# Side-chain changes in a minibinder for a bacterial polymerase nucleotidyl transferase domain-containing protein

The target is a bacterial polymerase nucleotidyl transferase domain-containing protein.

Target sequence: MSLPEAEILFRFGSANRRRRRLALRLRRWIVLGRKIGATRLLVDGSFVTAKAEPHDVDTVILLPQDFSRQLEQKHAPALELEKMLTNRRPEEIFAAEDDTDWEEWVMFFSQTREIDRRRKGLVEVRL

Starting binder sequence: QRFPFDLFELRAAIQSFLRGDDDERYADSLLSEIRDPDDDDELYRLQIAYDRDRGRFHGVVATDNRSRRYRVDVEVDENGNLDVDIEELQ

Folding the sequences together gives this model.
């Protein structure tokens, strides 16, 4: 399912302080993704469920093909995103390195926790 | 095929993660640095997600600028042994 940013933030990001904090993190990733030319961003985890107090917002971003070049040229949004991807205190953002890896990430998250499947959401953000 | 990063360090990082309970954030992902055994200045960064219910990891090992990238998949068996599958990405 693909939704615009505003709808995801309205549905999932406003009910309480925890969700507003996670929503701010997600908005930052969306902004950075757009600035680097990323084309796909997946949101998963308890954030996109009905759970009142979500523990996490898992995000996968499909890196643009020229991401390595952007890093070498010190493009500021690319440098910031790379720092978030490699931070020891991750907010659970992962990079899909190409289209094949993107499909592997989608499969990985869609197959996880089948017993509690109705509590785990998978939402793509329109970039 | 041989990889330019130390498979022993990769396996050790995963085993250490599986024994740790320190932080809920670490329970769902692992971030680590792995060295090239032949080049002390070359660092590879490991970032993998963990599915605790199925005993699986998925993610990547890459250089700082992502000029070399490897997809990493790990299955953990009933005895805690790791079945590691690594594939170089273009």
């Amino acid at each position: 399912m693909s939704l615009p940013e505003a709808e995801i933030l309205f549905r999932f990001g406003s009910a309480n302080r925890r969700r507003r904090r996670l929503a701010l993190r997600l908005r930052r990733w969306i902004v950075l993704g757009r600035k680097i030319g990323a084309t796909r961003l997946l949101v998963d985890g308890s954030f996109v469920t009905a759970k009142a107090e979500p523990h996490d917002v898992d995000t996968v971003i499909l890196l643009p093909q020229d991401f390595s070049r952007q890093l070498e040229q010190k493009h500021a949004p690319a440098l910031e995103l790379e720092k978030m991807l490699t931070n020891r205190r991750p907010e659970e953002i992962f990079a899909a390195e190409d289209d094949t890896d993107w499909e592997e990430w989608v499969m990985f998250f869609s197959q996880t926790r089948e017993i509690d499947r109705r509590r785990k959401g998978l939402v793509e953000v329109r970039l | 095929q041989r990889f330019p990063f130390d498979l022993f360090e990769l396996r050790a990082a995963i085993q250490s993660f599986l024994r740790g309970d320190d932080d809920e954030r670490y329970a769902d992902s692992l971030l680590s640095e792995i060295r090239d055994p032949d080049d002390d200045d070359e660092l590879y960064r490991l970032q993998i997600a963990y599915d605790r219910d199925r005993g699986r990891f998925h993610g990547v090992v890459a250089t700082d600028n992502r000029s070399r990238r490897y997809r990493v998949d790990v299955e953990v068996d009933e005895n805690g042994n790791l079945d590691v599958d690594i594939e170089e990405l273009q």

All structures and changes in binding described here are computational predictions rather than laboratory measurements.

## L31V

The first variant shortens L31, on the binder's first strand. In the starting design, which is the initial reference, this leucine rests against N87, R88 and P90 in a target loop.

The modelled interaction gets stronger, and the variant becomes the reference. V31 contacts target T86 and R88, and its backbone forms a hydrogen bond with R88. Valine suits a β-strand, and its shorter side chain may let the two chains approach closely enough to make that bond.

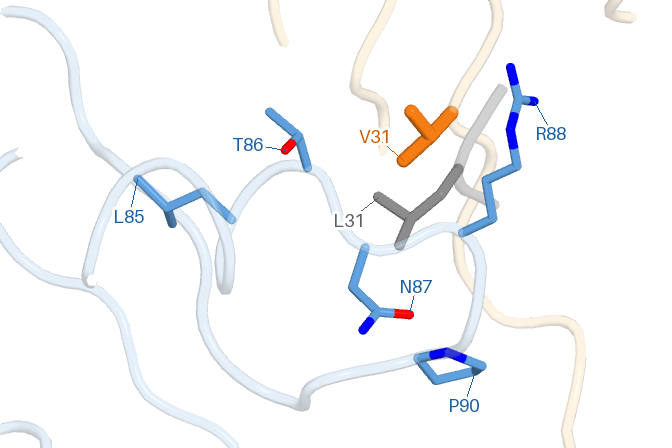
L31V beside target T86, N87, R88 and P90, with the old side chain in gray, the new one in orange and target residues in blue. Only one of the repeated predictions is pictured each time, with dashes for its possible hydrogen bonds; a bond that most other predictions lack is treated as absent in the text.

## Y50I and R66K

Binder Y50, on the second strand, only grazes target F108. R66, in a binder loop, lies against target L63 and F67 and forms salt bridges with E82 and E97.

The predicted effect is strongly negative, and the reference is kept. The variant has no reliable docked arrangement. Lysine preserves the charge but lacks arginine's broad, flat guanidinium group, which may be needed to reach both glutamates. The loss of the tyrosine could also contribute.

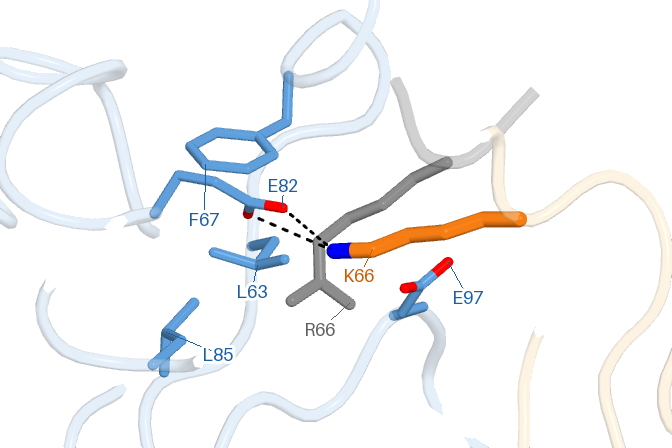
R66K with target L63, F67, E82 and E97.

## D28N and D64L

Two loop aspartates of the binder are replaced. D28 sits near the like-charged target D58, while D64 makes only glancing contact with target L71 and E82.

This pair outperforms the reference in silico and is carried forward. N28 has no persistent target contact, L64 remains peripheral, and binder R45 gains a salt bridge with target E82. Removing negative charge near target carboxylates plausibly eases repulsion, though the contributions of the two changes cannot be separated.

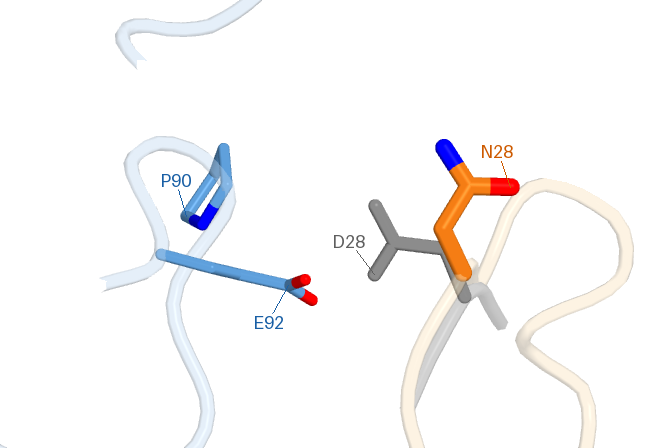
D28N with target P90 and E92.

## H58L

H58, on the binder's third strand, lies against E104, W105 and F108 of a target helix and hydrogen-bonds to target D101.

With leucine here, the modelled interface deteriorates, so the histidine stays. L58 touches the same three residues but cannot form the hydrogen bond. New contacts from binder R56, R71 and L89 do not compensate. The site appears to favor a side chain that combines packing with a polar group for D101.

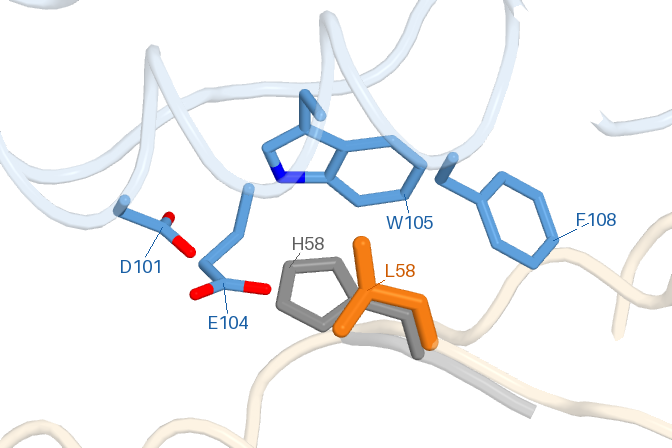
H58L with target D101, E104, W105 and F108.

## Y50E, R54K and R69E

Binder Y50 lies at the edge of target F108, and R54, in a loop, rests on target Q111. R69, on the fourth strand, engages target E97 through packing, a salt bridge and a hydrogen bond to its backbone.

The variant underperforms badly in silico and is set aside. No convincing complex emerges. Charge reversal at position 69 is a likely cause, since it would turn attraction to E97 into repulsion. However, a glutamate at position 50 could also disturb the sheet, and none of the three changes is isolated.

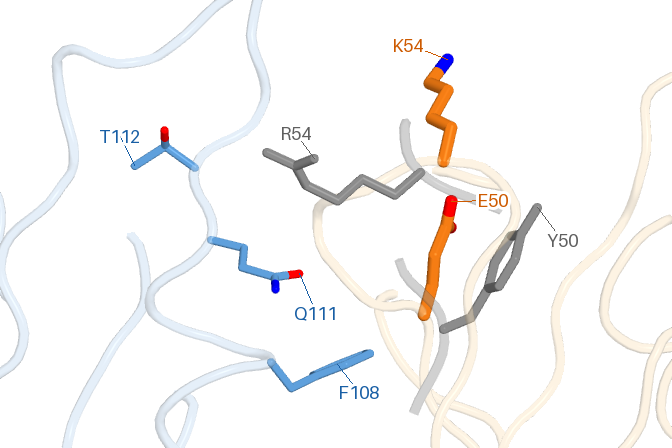
R54K and Y50E laid onto the earlier design's pose, with target F108, Q111 and T112.

## D53F and F57S

D53, in a binder loop, has no lasting contact with the target. F57, on the third strand, just brushes target F108.

The modelled interaction gets weaker, and neither change is kept. F53 reaches target I115, while S57 stays marginal to F108, so the contacts do not account for the loss. Serine may support the binder's sheet less well than a large hydrophobic residue, or the loop may prefer aspartate.

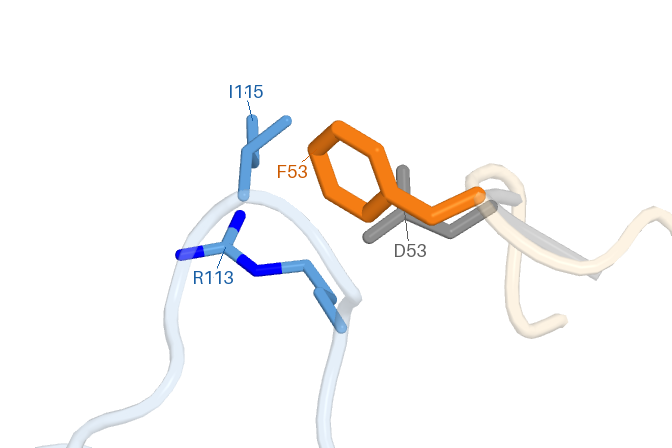
D53F with target R113 and I115.

## R66F

This variant changes only binder R66, which packs against target L63, F67 and E82 and pairs its charge with E82 and E97.

The modelled interface deteriorates sharply, leaving the reference in place. The binder no longer adopts a dependable position on the target. Phenylalanine could in principle suit L63 and F67, but it offers no charge to the glutamates. This single change shows that position 66 matters and suggests that hydrophobic bulk alone cannot serve there.

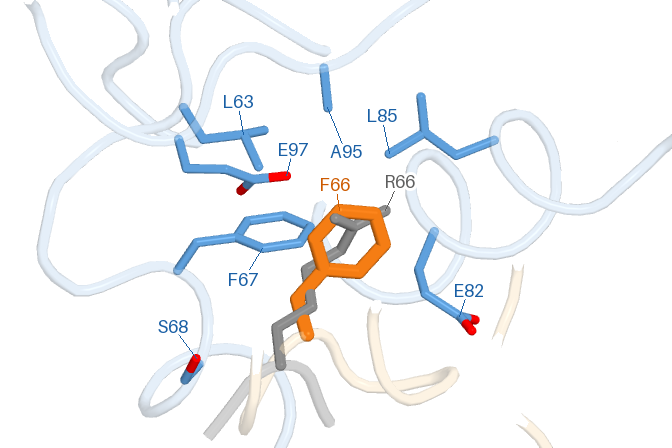
R66F with target L63, F67, E82 and E97.

## N65R

N65, in the same binder loop, hydrogen-bonds to target E72 and, through its backbone, to target S68.

The predicted effect is essentially neutral, and N65 is retained. R65 keeps the backbone bond and lies against target L71 and E72, but it loses the hydrogen bond to E72 and approaches the positive target K74. These gains and losses may cancel.

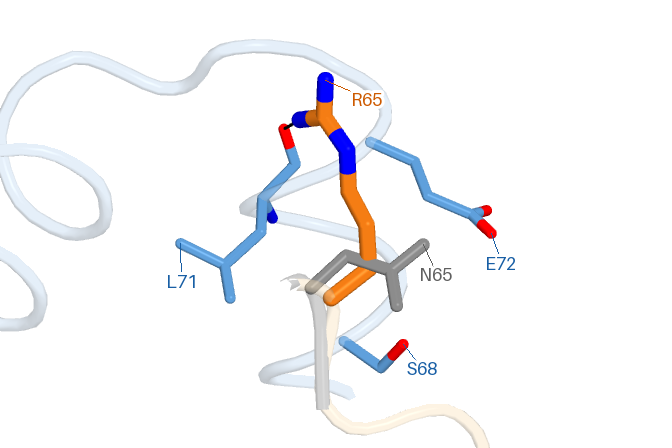
N65R with target S68, L71 and E72.

## V60S, A62V and E78R

On the binder's third strand, V60 packs against target E97, while A62 makes no consistent contact. Binder E78, in a loop, also has no regular partner on the target.

The modelled interface improves, and all three changes enter the reference. S60 and V62 only skim E97, and R78 remains without a steady contact. Binder Q47 gains packing against target F94, while binder N65 loses its hydrogen bond to target E72.

These contacts offer no clear explanation. A small polar residue may sit more comfortably beside E97, valine may stabilize the strand, or added positive charge may complement the acidic target surface.

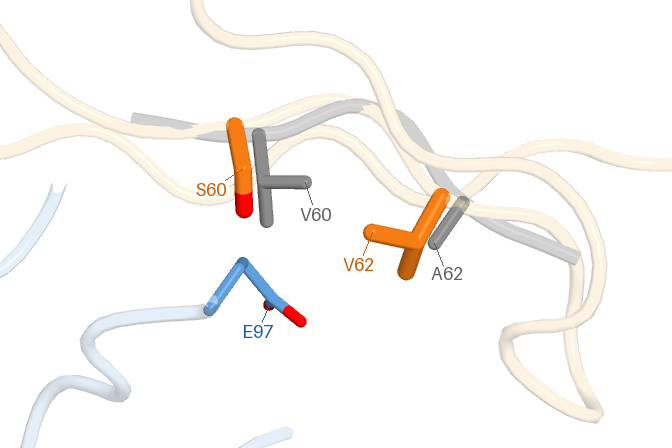
V60S and A62V with target E97.

## Y26A, I48T and H58I

Y26, in a binder loop, rests on target R89 and P90. Binder I48, on the second strand, lightly touches target F94. Binder H58 holds its hydrogen bond to target D101 and its packing against E104, W105 and F108.

Together the changes underperform in silico and are dropped. A26 loses the loop contacts, T48 stays marginal, and I58 keeps the packing without the hydrogen bond. Binder R54 gains a hydrogen bond to the backbone of target Q111, and binder R56 reaches target F108, but these do not offset the losses. The result echoes H58L, although the other two changes may share responsibility.

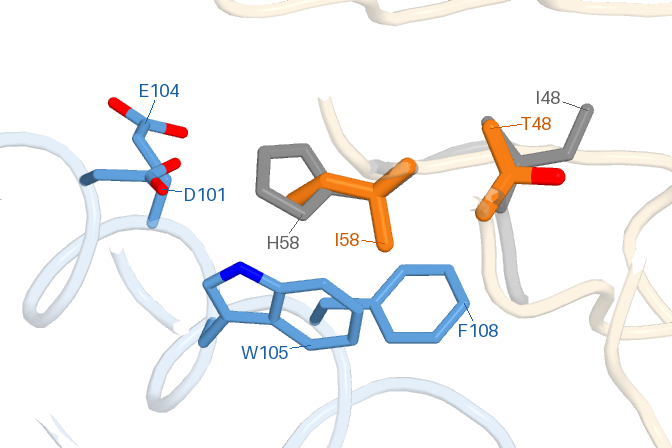
H58I and I48T with target D101, E104, W105 and F108.

## A49M, L64P and R66F

A49, on the binder's second strand, sits against the aromatic target residues F94, W105 and F108. Binder L64 grazes target E82, and binder R66 bridges target E82 and E97 beside L63 and F67.

Here the modelled interaction gets much weaker, and the reference stands. No binding geometry is predicted with confidence. R66F produced a similar collapse alone, so this variant says little about methionine at position 49 or proline at position 64, except that together they do not rescue it.

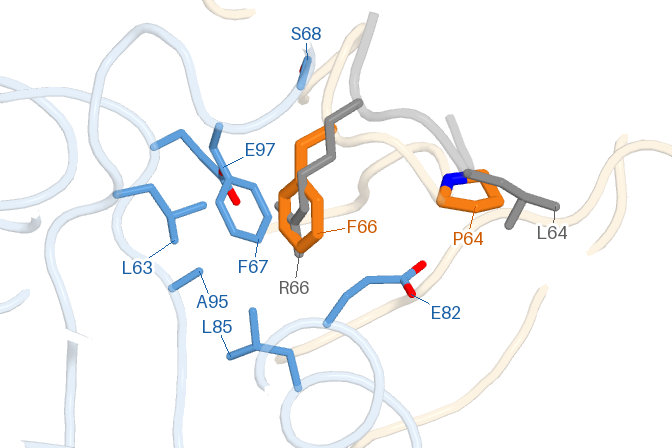
R66F and L64P with target L63, F67, E82 and E97.

## H58Y and S67N

Binder H58 again starts from its place against target D101, E104, W105 and F108. S67, in a binder loop, has only slight contact with target S68.

The predicted effect is large and negative, so both changes are discarded. The complex has no well-defined arrangement. Tyrosine is aromatic and can donate a hydrogen bond, but it may be too long to fit the histidine's place and meet D101. An effect of N67 on the loop that holds binder R66 is also possible.

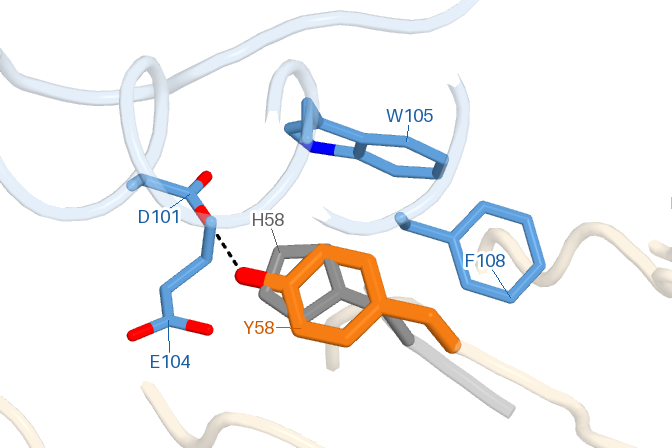
H58Y with target D101, E104, W105 and F108.

## D23I, Q47M and Y50F

Binder D23 is a loop residue with no steady target partner, and Y50 is peripheral to target F108. Q47, on the second strand, hydrogen-bonds to the backbone of target L85 and I93 and lies against F94.

This combination severely underperforms the reference in silico and is not adopted. Its placement on the target is uncertain. Methionine resembles glutamine in length but lacks the amide, so it would probably leave those backbone groups unsatisfied. Position 50 remains a suspect too: all three variants that replace Y50 fare very poorly, although each also alters a residue that hydrogen-bonds to the target or forms salt bridges with it.

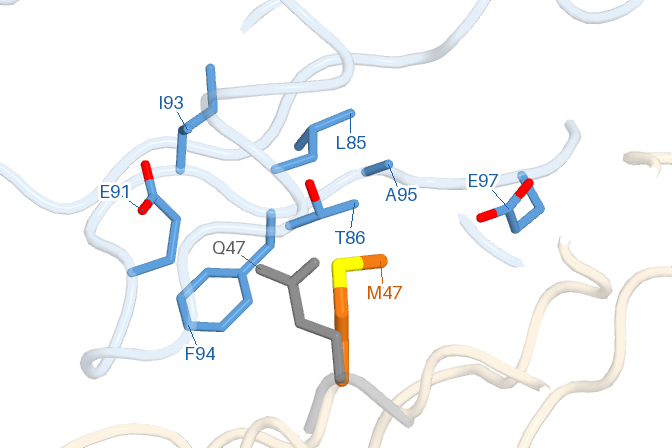
Q47M laid onto the earlier design's pose, with target L85, I93 and F94.

## A49Q and R66Y

This variant enlarges binder A49, which faces target F94, W105 and F108. It also replaces binder R66, the partner of target L63, F67, E82 and E97.

A steep deterioration of the modelled interface follows, and the reference is unchanged. No trustworthy docking is obtained. Tyrosine, like phenylalanine, cannot replace the two salt bridges, which could be enough to explain the result. Glutamine may add to the problem by pushing a larger, polar group into an aromatic patch.

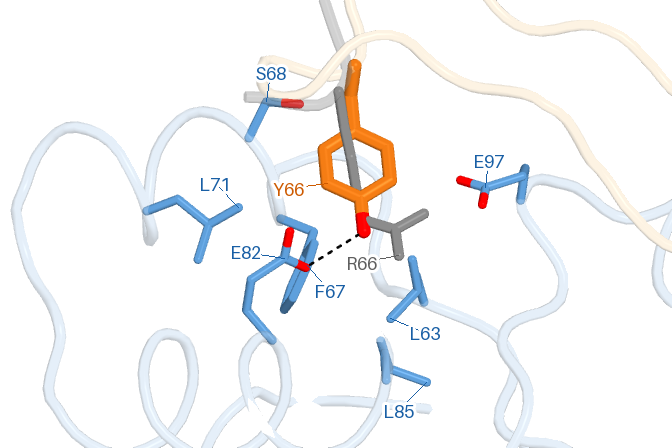
R66Y with target L63, F67, E82 and E97.

## R45F and F57M

R45, on the binder's second strand, packs against target T86 and forms a salt bridge with E82. Binder F57 has only a glancing contact with target F108.

The predicted effect is positive, and the variant becomes the reference. F45 keeps the contact with T86 and gives up the salt bridge, while M57 stays marginal to F108. Elsewhere, binder V31, D51 and R66 gain packing against target N87, T112 and E82, respectively.

The gain may come from a closer fit across the interface, though neither change can be credited alone. Unlike R66, R45 appears dispensable, perhaps because R66 already supplies a counter-charge for E82.

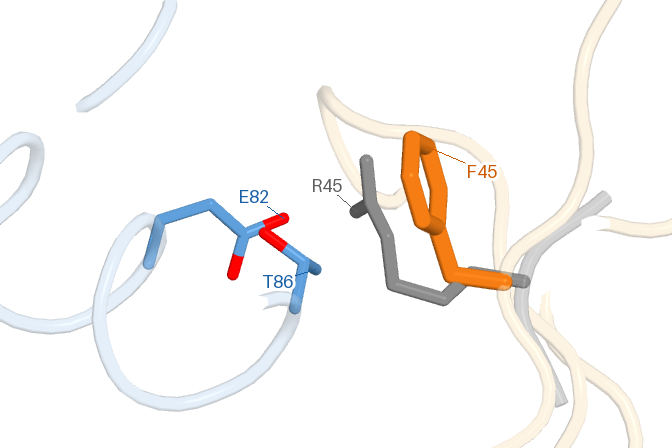
R45F with target E82 and T86.

## A49M, S60T and L64F

Binder A49 contacts target F94, W105 and F108, and binder S60 skims target E97. Binder L64 has no steady target contact in the current reference.

The modelled interaction gets weaker, so the changes are not retained. M49 keeps the three aromatic contacts and also reaches target F109. T60 lightly touches target E97 and D101, and F64 finds no regular partner. Binder R66 loses its packing against target E82, and binder D73 comes close to the like-charged target E104.

The added bulk may shift the binder at a cost that outweighs the extra contact. Methionine can evidently be accommodated at position 49 in the model, but this combination gains nothing from it overall.

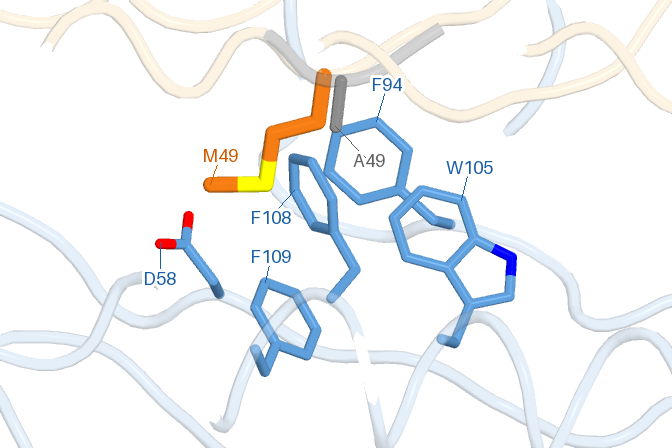
A49M with target F94, W105, F108 and F109.

## R54F

Binder R54 hydrogen-bonds to the backbone of target Q111 and packs against Q111 and I115.

In silico, the variant performs about as well as the reference, which is kept. F54 lies against target Q111 and T112 without the hydrogen bond. Aromatic packing seems to be a fair exchange here, suggesting that this loop position does not depend on a positive charge.

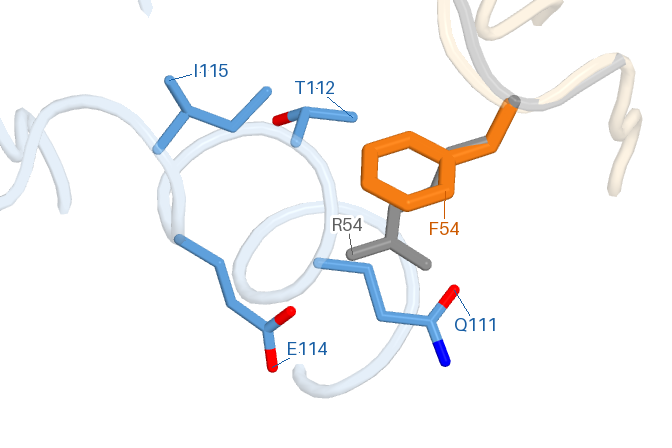
R54F with target Q111, T112, E114 and I115.

## H58A and G59R

Binder H58 supplies the hydrogen bond to target D101 and packs against E104, W105 and F108. Its neighbor on the third strand, G59, scarcely touches target W105.

The modelled interface deteriorates drastically, and the variant is rejected. The prediction gives no credible arrangement of the two chains. Alanine would remove both the hydrogen bond and most of the packing that leucine and isoleucine preserved. Arginine in place of glycine could also crowd the binder's fold, so the cause cannot be assigned to one change.

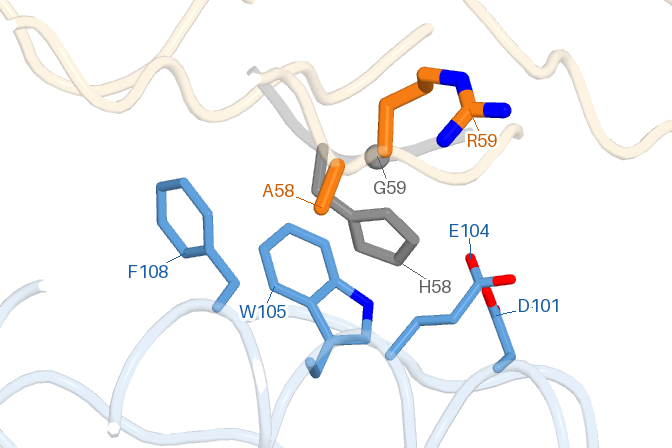
H58A and G59R with target D101, E104, W105 and F108.

## The resulting design

The best design is the reference established by R45F and F57M, which also carries D28N, L31V, V60S, A62V, D64L and E78R. It far outperforms the starting binder in silico, and its interface is predicted with confidence.

Final binder sequence: QRFPFDLFELRAAIQSFLRGDDDERYANSLVSEIRDPDDDDELYFLQIAYDRDRGRMHGSVVTLNRSRRYRVDVEVDRNGNLDVDIEELQ

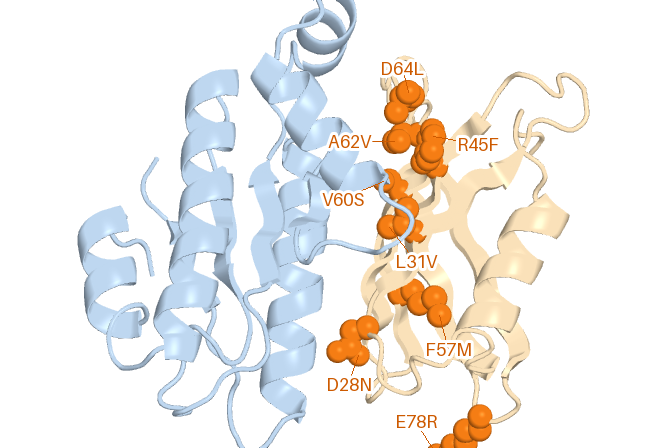
The whole final complex, with the target in pale blue, the binder in pale orange and side chains that differ from the start as orange spheres.

## What the target favors in a binder

The predictions favor a binder sheet that covers the target's aromatic patch of F94, W105 and F108, with polar anchors around it. The best-supported anchors are binder R66 and H58, each tested by a single change. Position 66 favors arginine, which pairs with target E82 and E97 while packing against L63 and F67. Position 58 favors histidine, which fits against the target helix and hydrogen-bonds to D101. No variant replacing either residue matches its reference.

Combined changes give less direct support for three other binder residues: the amide of Q47 against the target backbone at I93, the positive charge of R69 at target E97, and the small A49 against the aromatic patch. Binder Y50 is prudent to keep despite its slight contact. Binder D51 hydrogen-bonds to target T112, and binder E33 forms a salt bridge with target R88, but neither is varied.

The modelled gains come from around these anchors. They involve a compact valine at binder position 31 against the target stretch from T86 to P90 and, alongside other changes, phenylalanine at position 45 and fewer acidic residues. Binder positions 54 and 65 each tolerate a very different side chain.

The predictions argue against trading an anchoring hydrogen bond or salt bridge for hydrophobic bulk, placing negative charge beside the target's carboxylates, and assuming that a larger side chain helps simply because it touches more of the target.